Client: The target is phosphonoacetaldehyde reductase from the Terrabacteria group: MKVSYLAGQAINITATTAPHAMSYKLTSLTGIAHGHAVSVTLPYVYKYMLEIAKKSEDKELKQTFVNLAKIFETSETKLFEVILNIFNEFELEKPTVTEDQLIELINDVNEERLQNNPVLLDKEAIEEIYRSALIVKK

The starting minibinder is: SIEKMRQAQDILIDAAFEGTPVDEVKRQLSDLLKDFNKADRELLKRKLQIVQAFAGGLTPEEAQEIEDYIENN

The two are predicted to dock like this:
Amino acid sequence: MKVSYLAGQAINITATTAPHAMSYKLTSLTGIAHGHAVSVTLPYVYKYMLEIAKKSEDKELKQTFVNLAKIFETSETKLFEVILNIFNEFELEKPTVTEDQLIELINDVNEERLQNNPVLLDKEAIEEIYRSALIVKK
Amino acid sequence: SIEKMRQAQDILIDAAFEGTPVDEVKRQLSDLLKDFNKADRELLKRKLQIVQAFAGGLTPEEAQEIEDYIENN
């Protein structure tokens, strides 16, 4: 089956640029490649949005995640593990940052790049996602 | 090798988010793919499929063309 063709037809299902928006400063601070930065954040952006959708009464939002998981022939909950395993399988390490660097990361995320995201990503959401994706040393 | 997979992944992620022309993606992947076995190629195609589901820089036809290139080159 040509999963990429089906995935491409669902491009706007989540309409998120958040992993891309969150990668710029991370690359600058840690020196990792931009694709590596996106890879470590994308699973946790997905997870955060799914948790919000589960609590929401917005049927269209819930259906977005059902449709996305259907493309990969799995459930919304299992899709997180699929994404994580695909990007972890070649030993992508979580980058390490300090608490001060984490503050810089959170403050650097451009709100304009997040406007199309189907779930509100405020600074608390961004912090939660980064703390899940990174090793934060004290 | 792990390093070549990381490089190929970076190329595909940038293409999916920024819309790199397919001929340029092929050019960037060409030397990397020489060292890829069947399992590496399947993994790389799956990475593209996942990122493409979130990103809108490639059309379905462009993504399929890249997958075919990964499989056959």

Consultant: Every structure and outcome here is a computed prediction, with no laboratory measurement behind it.

Client: In the model, do the binder replacements D10E, D14Q and A55E tighten or loosen the complex?

Consultant: Neither; predicted binding is about the same. Binder Asp10 hydrogen-bonds to the backbone of target His36, which Glu10 only grazes. Binder Gln14 finds no lasting partner, and Glu55 makes only glancing contacts as the pose shifts. The starting design remains the parent, the best so far.

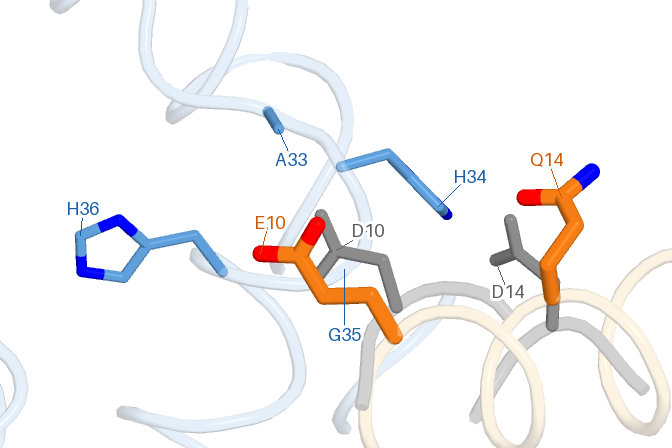
D10E and D14Q near target His34 and His36, with old side chains gray, new ones orange and target residues blue. These views use one predicted model apiece and draw its polar contacts as dashes; the discussion ignores those that don't recur across predictions.

Client: Do I13R, L43Y and A63R weaken or strengthen binding?

Consultant: They greatly weaken predicted binding. In the parent, Ile13 rests against target Gly35 and Val38, and Leu43 against target Ile86. The candidate cannot be placed reliably. A long, charged arginine may suit the first patch poorly, but no replacement is isolated.

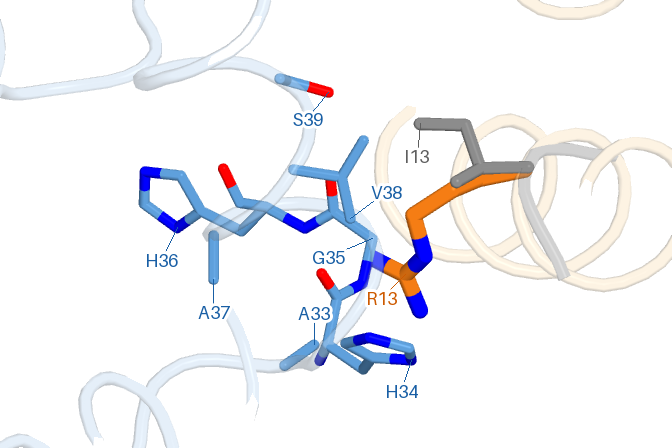
I13R laid onto the parent's pose, near target Gly35 and Val38.

Client: Do R6V, D10F and A55M leave affinity intact?

Consultant: No, predicted affinity drops. Binder Phe10 meets target His36 and Leu92, and binder Met55 reaches target Val38. However, the pose moves, and hydrogen bonds from binder Arg6 and Asp10 to the target backbone disappear. The added packing apparently fails to compensate.

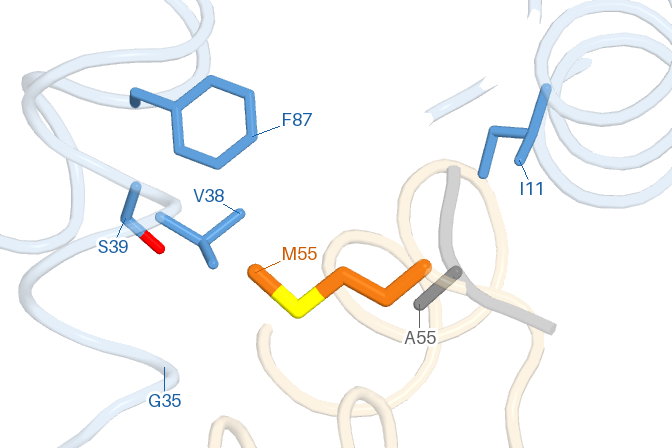
A55M near target Ile11 and Val38, with the old binder laid onto the new pose.

Client: Where does the candidate with R6V, D14Q and L43Y land relative to the parent?

Consultant: Far below it in the predictions. Valine cannot reproduce binder Arg6's hydrogen bond to the backbone of target Glu91, and tyrosine may fit poorly beside target Ile86. Without a dependable pose, both explanations are tentative.

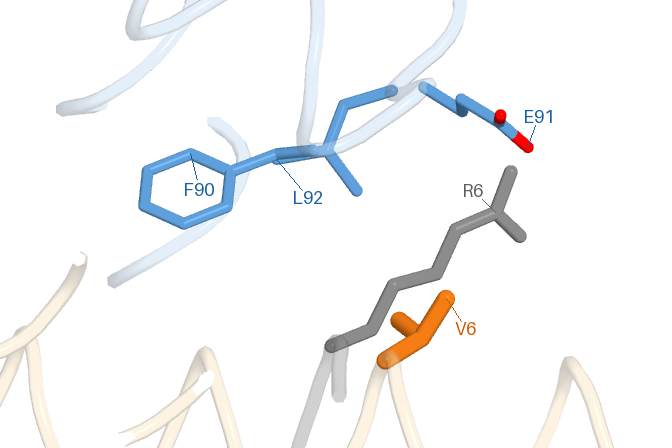
R6V beside target Phe90, Glu91 and Leu92.

Client: Briefly: M5I with D10F, and binding?

Consultant: They impair it in the model. Binder Phe10 trades aspartate's hydrogen bond for packing against target Ala33, His36 and Leu92. Binder Ile5 loses methionine's contact with target Phe90, and binder Ile50 leaves target Phe87. Losing those aromatic partners may outweigh the gains.

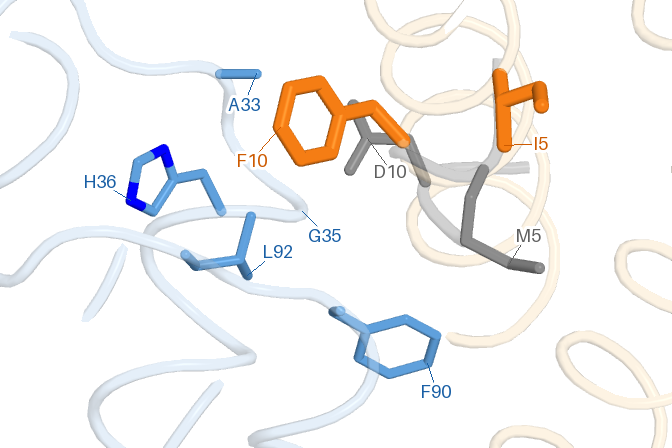
D10F and M5I near target His36, Phe90 and Leu92.

Client: Imagine the parent with only F17Q, E18M and L43E changed. How would its affinity compare?

Consultant: Predicted affinity is lower. The candidate removes binder Phe17's ring from target His20 and Val38, and puts a charge where binder Leu43 meets target Ile86. Either could cost nonpolar packing, though the new arrangement is too uncertain to say.

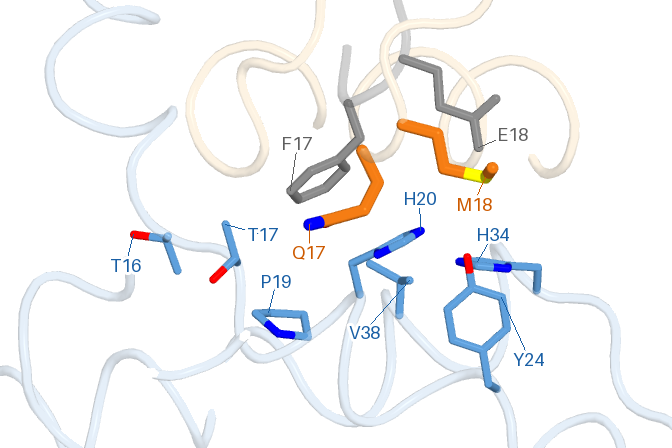
F17Q and E18M near target His20, His34 and Val38.

Client: Do R6V and P60S tighten or loosen the modelled complex?

Consultant: They loosen it. Binder Pro60 lies against target Gly8, whereas serine hydrogen-bonds to target Gln9. Meanwhile binder Arg6's bond to target Glu91 vanishes and the pose shifts. That suggests the arginine matters, without isolating it.

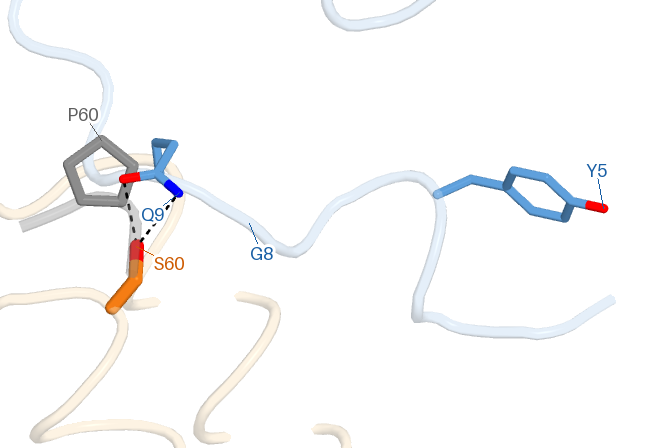
P60S beside target Tyr5, Gly8 and Gln9.

Client: Do R6K, F17W and V51P weaken or strengthen binding?

Consultant: They are predicted to weaken it. Binder Val51 sits in the third helix against target Phe87, and proline there could disrupt the helical backbone. No trustworthy pose emerges to separate that effect from the other replacements.

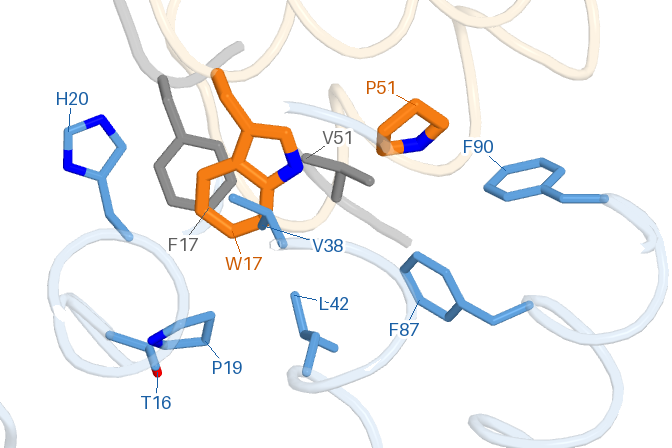
F17W and V51P near target His20, Val38 and Phe87.

Client: Is affinity intact after R6F, L43Y and R46N?

Consultant: No, computed affinity falls sharply. Binder Arg6's hydrogen-bonding group is gone, and binder Leu43 and Arg46, both touching target Ile86, are altered. The new contacts are unresolved. L43Y again accompanies a large loss, making it a suspect.

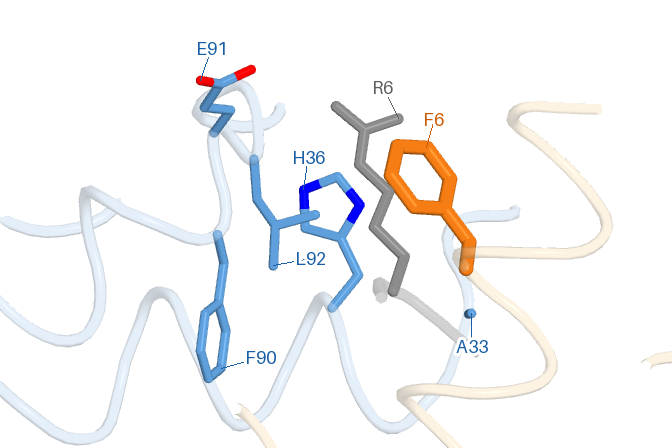
R6F near target Phe90, Glu91 and Leu92.

Client: Where do Q52K and A55L put a candidate relative to the parent?

Consultant: Below it, by prediction. Binder Lys52 loses glutamine's faint contacts with target Ala7 and Ile11, while binder Leu55 merely brushes target His20, Val38 and Leu42. The pose shifts and binder Ala53 leaves target Phe72, seemingly with little in return.

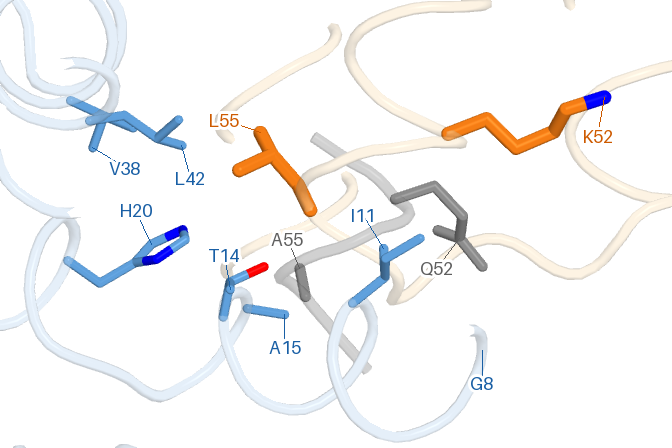
A55L and Q52K near target Ile11, His20 and Val38.

Client: In short, what do F17E and I50L do to binding?

Consultant: They greatly improve predicted binding. Where binder Phe17 offers only packing, Glu17 hydrogen-bonds to target His20 and His34, suggesting that these histidines favor a polar acceptor. Binder Leu50 keeps isoleucine's partners, target Phe72, Ile83, Ile86 and Phe87. Binder Phe54 also gains a backbone-to-backbone hydrogen bond with target Thr16. Either replacement may contribute, and both enter the new parent.

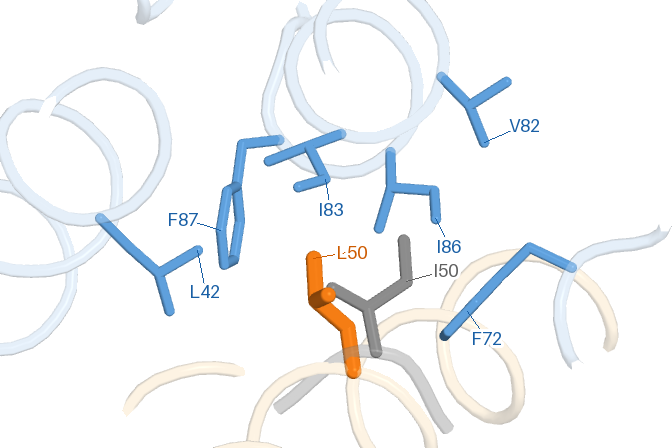
I50L among target Phe72, Ile83, Ile86 and Phe87.

Client: Suppose this parent takes just Q9F and K47L. How would affinity compare?

Consultant: Expected affinity is much higher. Binder Gln9 touches target Phe87, while Phe9 engages both that ring and target Phe90. Binder Leu47 also settles against target Phe87, giving up lysine's salt bridge to target Glu89 and hydrogen bond to the backbone of target Ile86. This aromatic patch appears to reward nonpolar partners. Both replacements are carried forward.

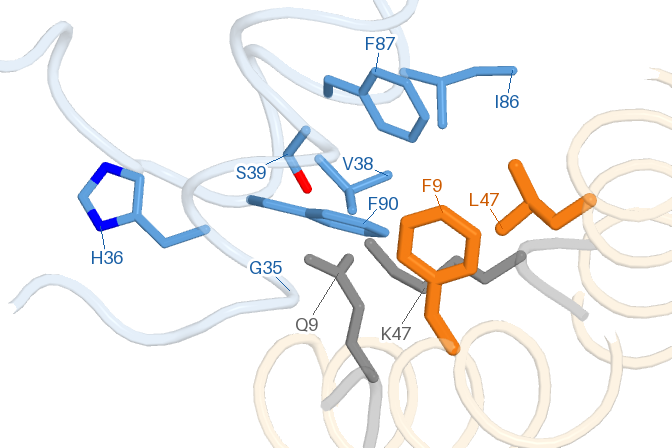
Q9F and K47L near target Ile86, Phe87 and Phe90.

Client: Is the modelled complex tighter or looser with L50F and G56L?

Consultant: Looser. Binder Phe50 retains leucine's contacts with target Leu42, Phe72 and Ile83 and adds target Tyr46, Leu68 and Leu79. In a binder loop, Leu56 presses on target Asn12, which glycine hardly reaches. These gains don't explain the decline; crowding by the ring or strain from losing glycine might.

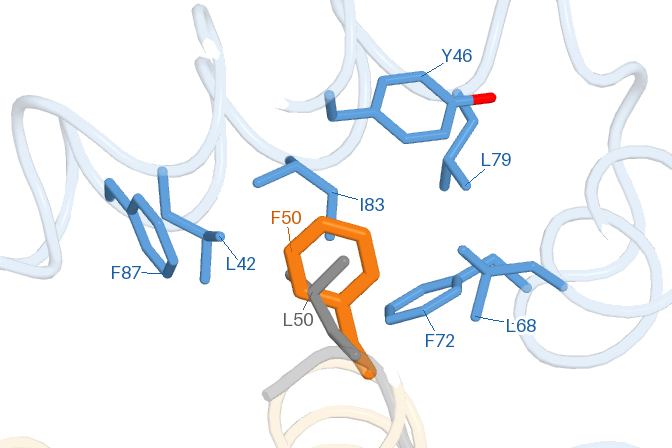
L50F among target Leu42, Tyr46, Phe72 and Ile83.

Client: Do F9Y and A53M strengthen or weaken binding?

Consultant: Neither; predicted binding holds roughly steady. Binder Tyr9 keeps phenylalanine's aromatic partners and hydrogen-bonds to target Ser39. Binder Met53 extends beyond alanine's partner, target Leu68, to target Thr64 and Phe65. But the pose shifts and binder Leu43 leaves target Ile86, perhaps offsetting the gains. The parent stays.

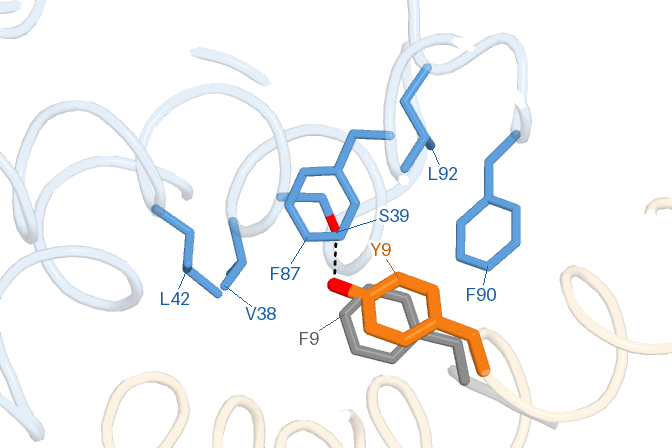
F9Y near target Ser39, Phe87 and Phe90.

Client: Do R6E and I13P preserve affinity?

Consultant: No, modelled affinity drops steeply. Binder Arg6 in this parent contacts target Phe90 and Leu92 and bonds to the former's backbone; glutamate instead touches target Ala33. Binder Pro13 loses isoleucine's hold on target Val38 and may distort the first helix. The pose moves, and binder Glu17 releases target His34.

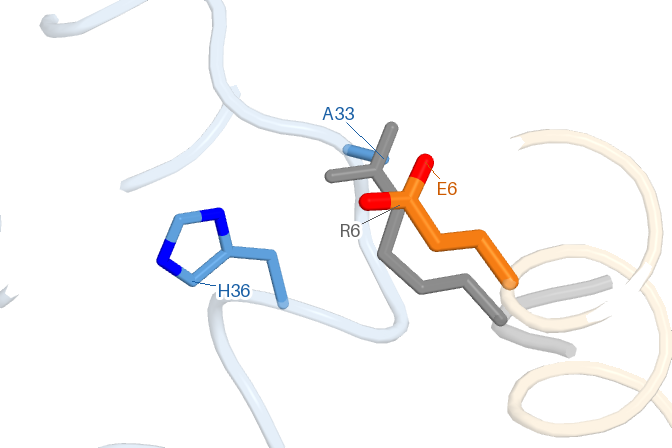
R6E near target Ala33 and His36, with the old binder laid onto the new pose.

Client: Where does a candidate with E17Y and L47F stand against the parent?

Consultant: Far below it in predicted binding. Binder Tyr17 still lies against target His20 but loses glutamate's hydrogen bonds to target Tyr24 and His34. Binder Phe47 touches target Phe87, as leucine does. The lost bonds are a plausible cause, though the extra bulk at binder position 47 could contribute.

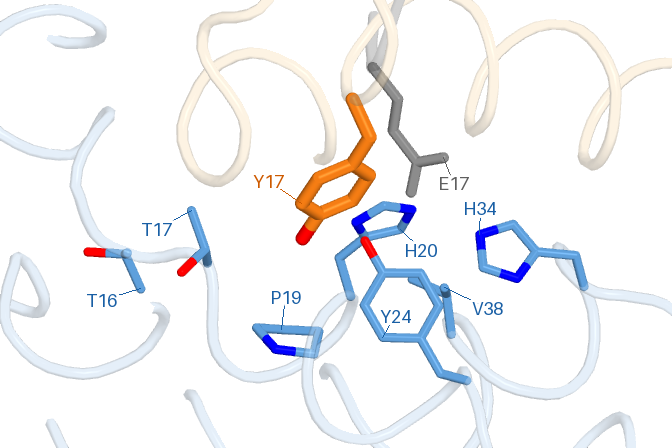
E17Y near target His20, Tyr24 and His34.

Client: Briefly: F9L, D10F and E67L, and binding?

Consultant: They improve it in the model. Binder Leu9 keeps phenylalanine's contacts with target Phe87 and Phe90. Binder Asp10 only skims target Gly35, whereas Phe10 covers target Gly35, His36 and Leu92. Binder Leu67 just grazes target Ser4, and binder Arg6 gains a salt bridge to target Glu91.

The earlier candidates with D10F sacrifice an aspartate hydrogen bond that this parent already lacks. That may explain the different outcome, although the accompanying replacements also differ. All three pass into the new parent.

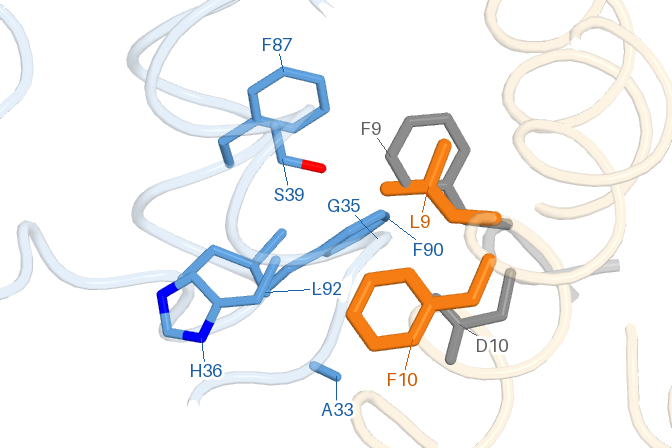
F9L and D10F near target His36, Phe87, Phe90 and Leu92.

Client: Picture that parent with only Q49E and A55F added. How would affinity compare?

Consultant: Predicted affinity is comparable. Binder Glu49 keeps glutamine's contact with target Ile71 and exchanges target Ser4 for Leu6 and Ala7, bonding to the latter's backbone. Binder Phe55 meets target Val38, where alanine meets target His20, and binder Phe54 leaves target Pro19. It looks like an even trade, and neither replacement is kept.

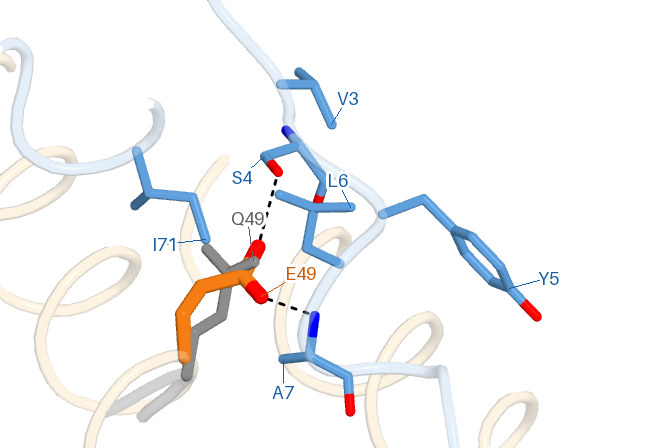
Q49E near target Ser4, Leu6, Ala7 and Ile71.

Client: Which design is best overall?

Consultant: The one carrying Q9L, D10F, F17E, K47L, I50L and E67L relative to the start. Its predicted binding is far better, and its interface is confidently modelled. Its sequence is: SIEKMRQALFILIDAAEEGTPVDEVKRQLSDLLKDFNKADRELLKRLLQLVQAFAGGLTPEEAQEILDYIENN

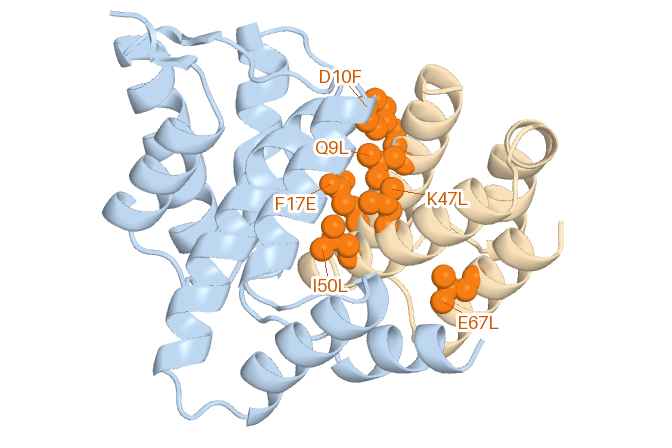
The whole final complex, with the target pale blue, the binder pale orange and side chains that differ from the start as orange spheres.

Client: What does this target want from a binder?

Consultant: The predictions favor a largely nonpolar face on the binder's first and third helices. Binder Met5, Leu9, Leu43 and Leu47 cover the patch formed by target Ile86, Phe87 and Phe90, and aromatic rings also work at binder position 9. Binder Leu50 fits among target Leu42, Leu68, Phe72 and Ile83, while binder Phe54 reaches target Pro19, Val45 and Tyr46. Binder Ile13 covers target Gly35 and Val38, and binder Phe10 suits target His36 and Leu92, at least in the final setting.

They also favor specific polar partners: glutamate at binder position 17 for target His20 and His34, and arginine at binder position 6 for target Glu91 and the neighboring backbone. Binder Arg46 adds a salt bridge to target Glu73.

Because replacements come in groups, the warnings are inferences. The predictions argue against prolines within the contact helices, replacing binder Arg6, tyrosine or glutamate at binder position 43, and aromatic rings at binder positions 17 and 50. Enlarging binder Ala55 shows no benefit, and extra contacts alone do not ensure better predicted binding.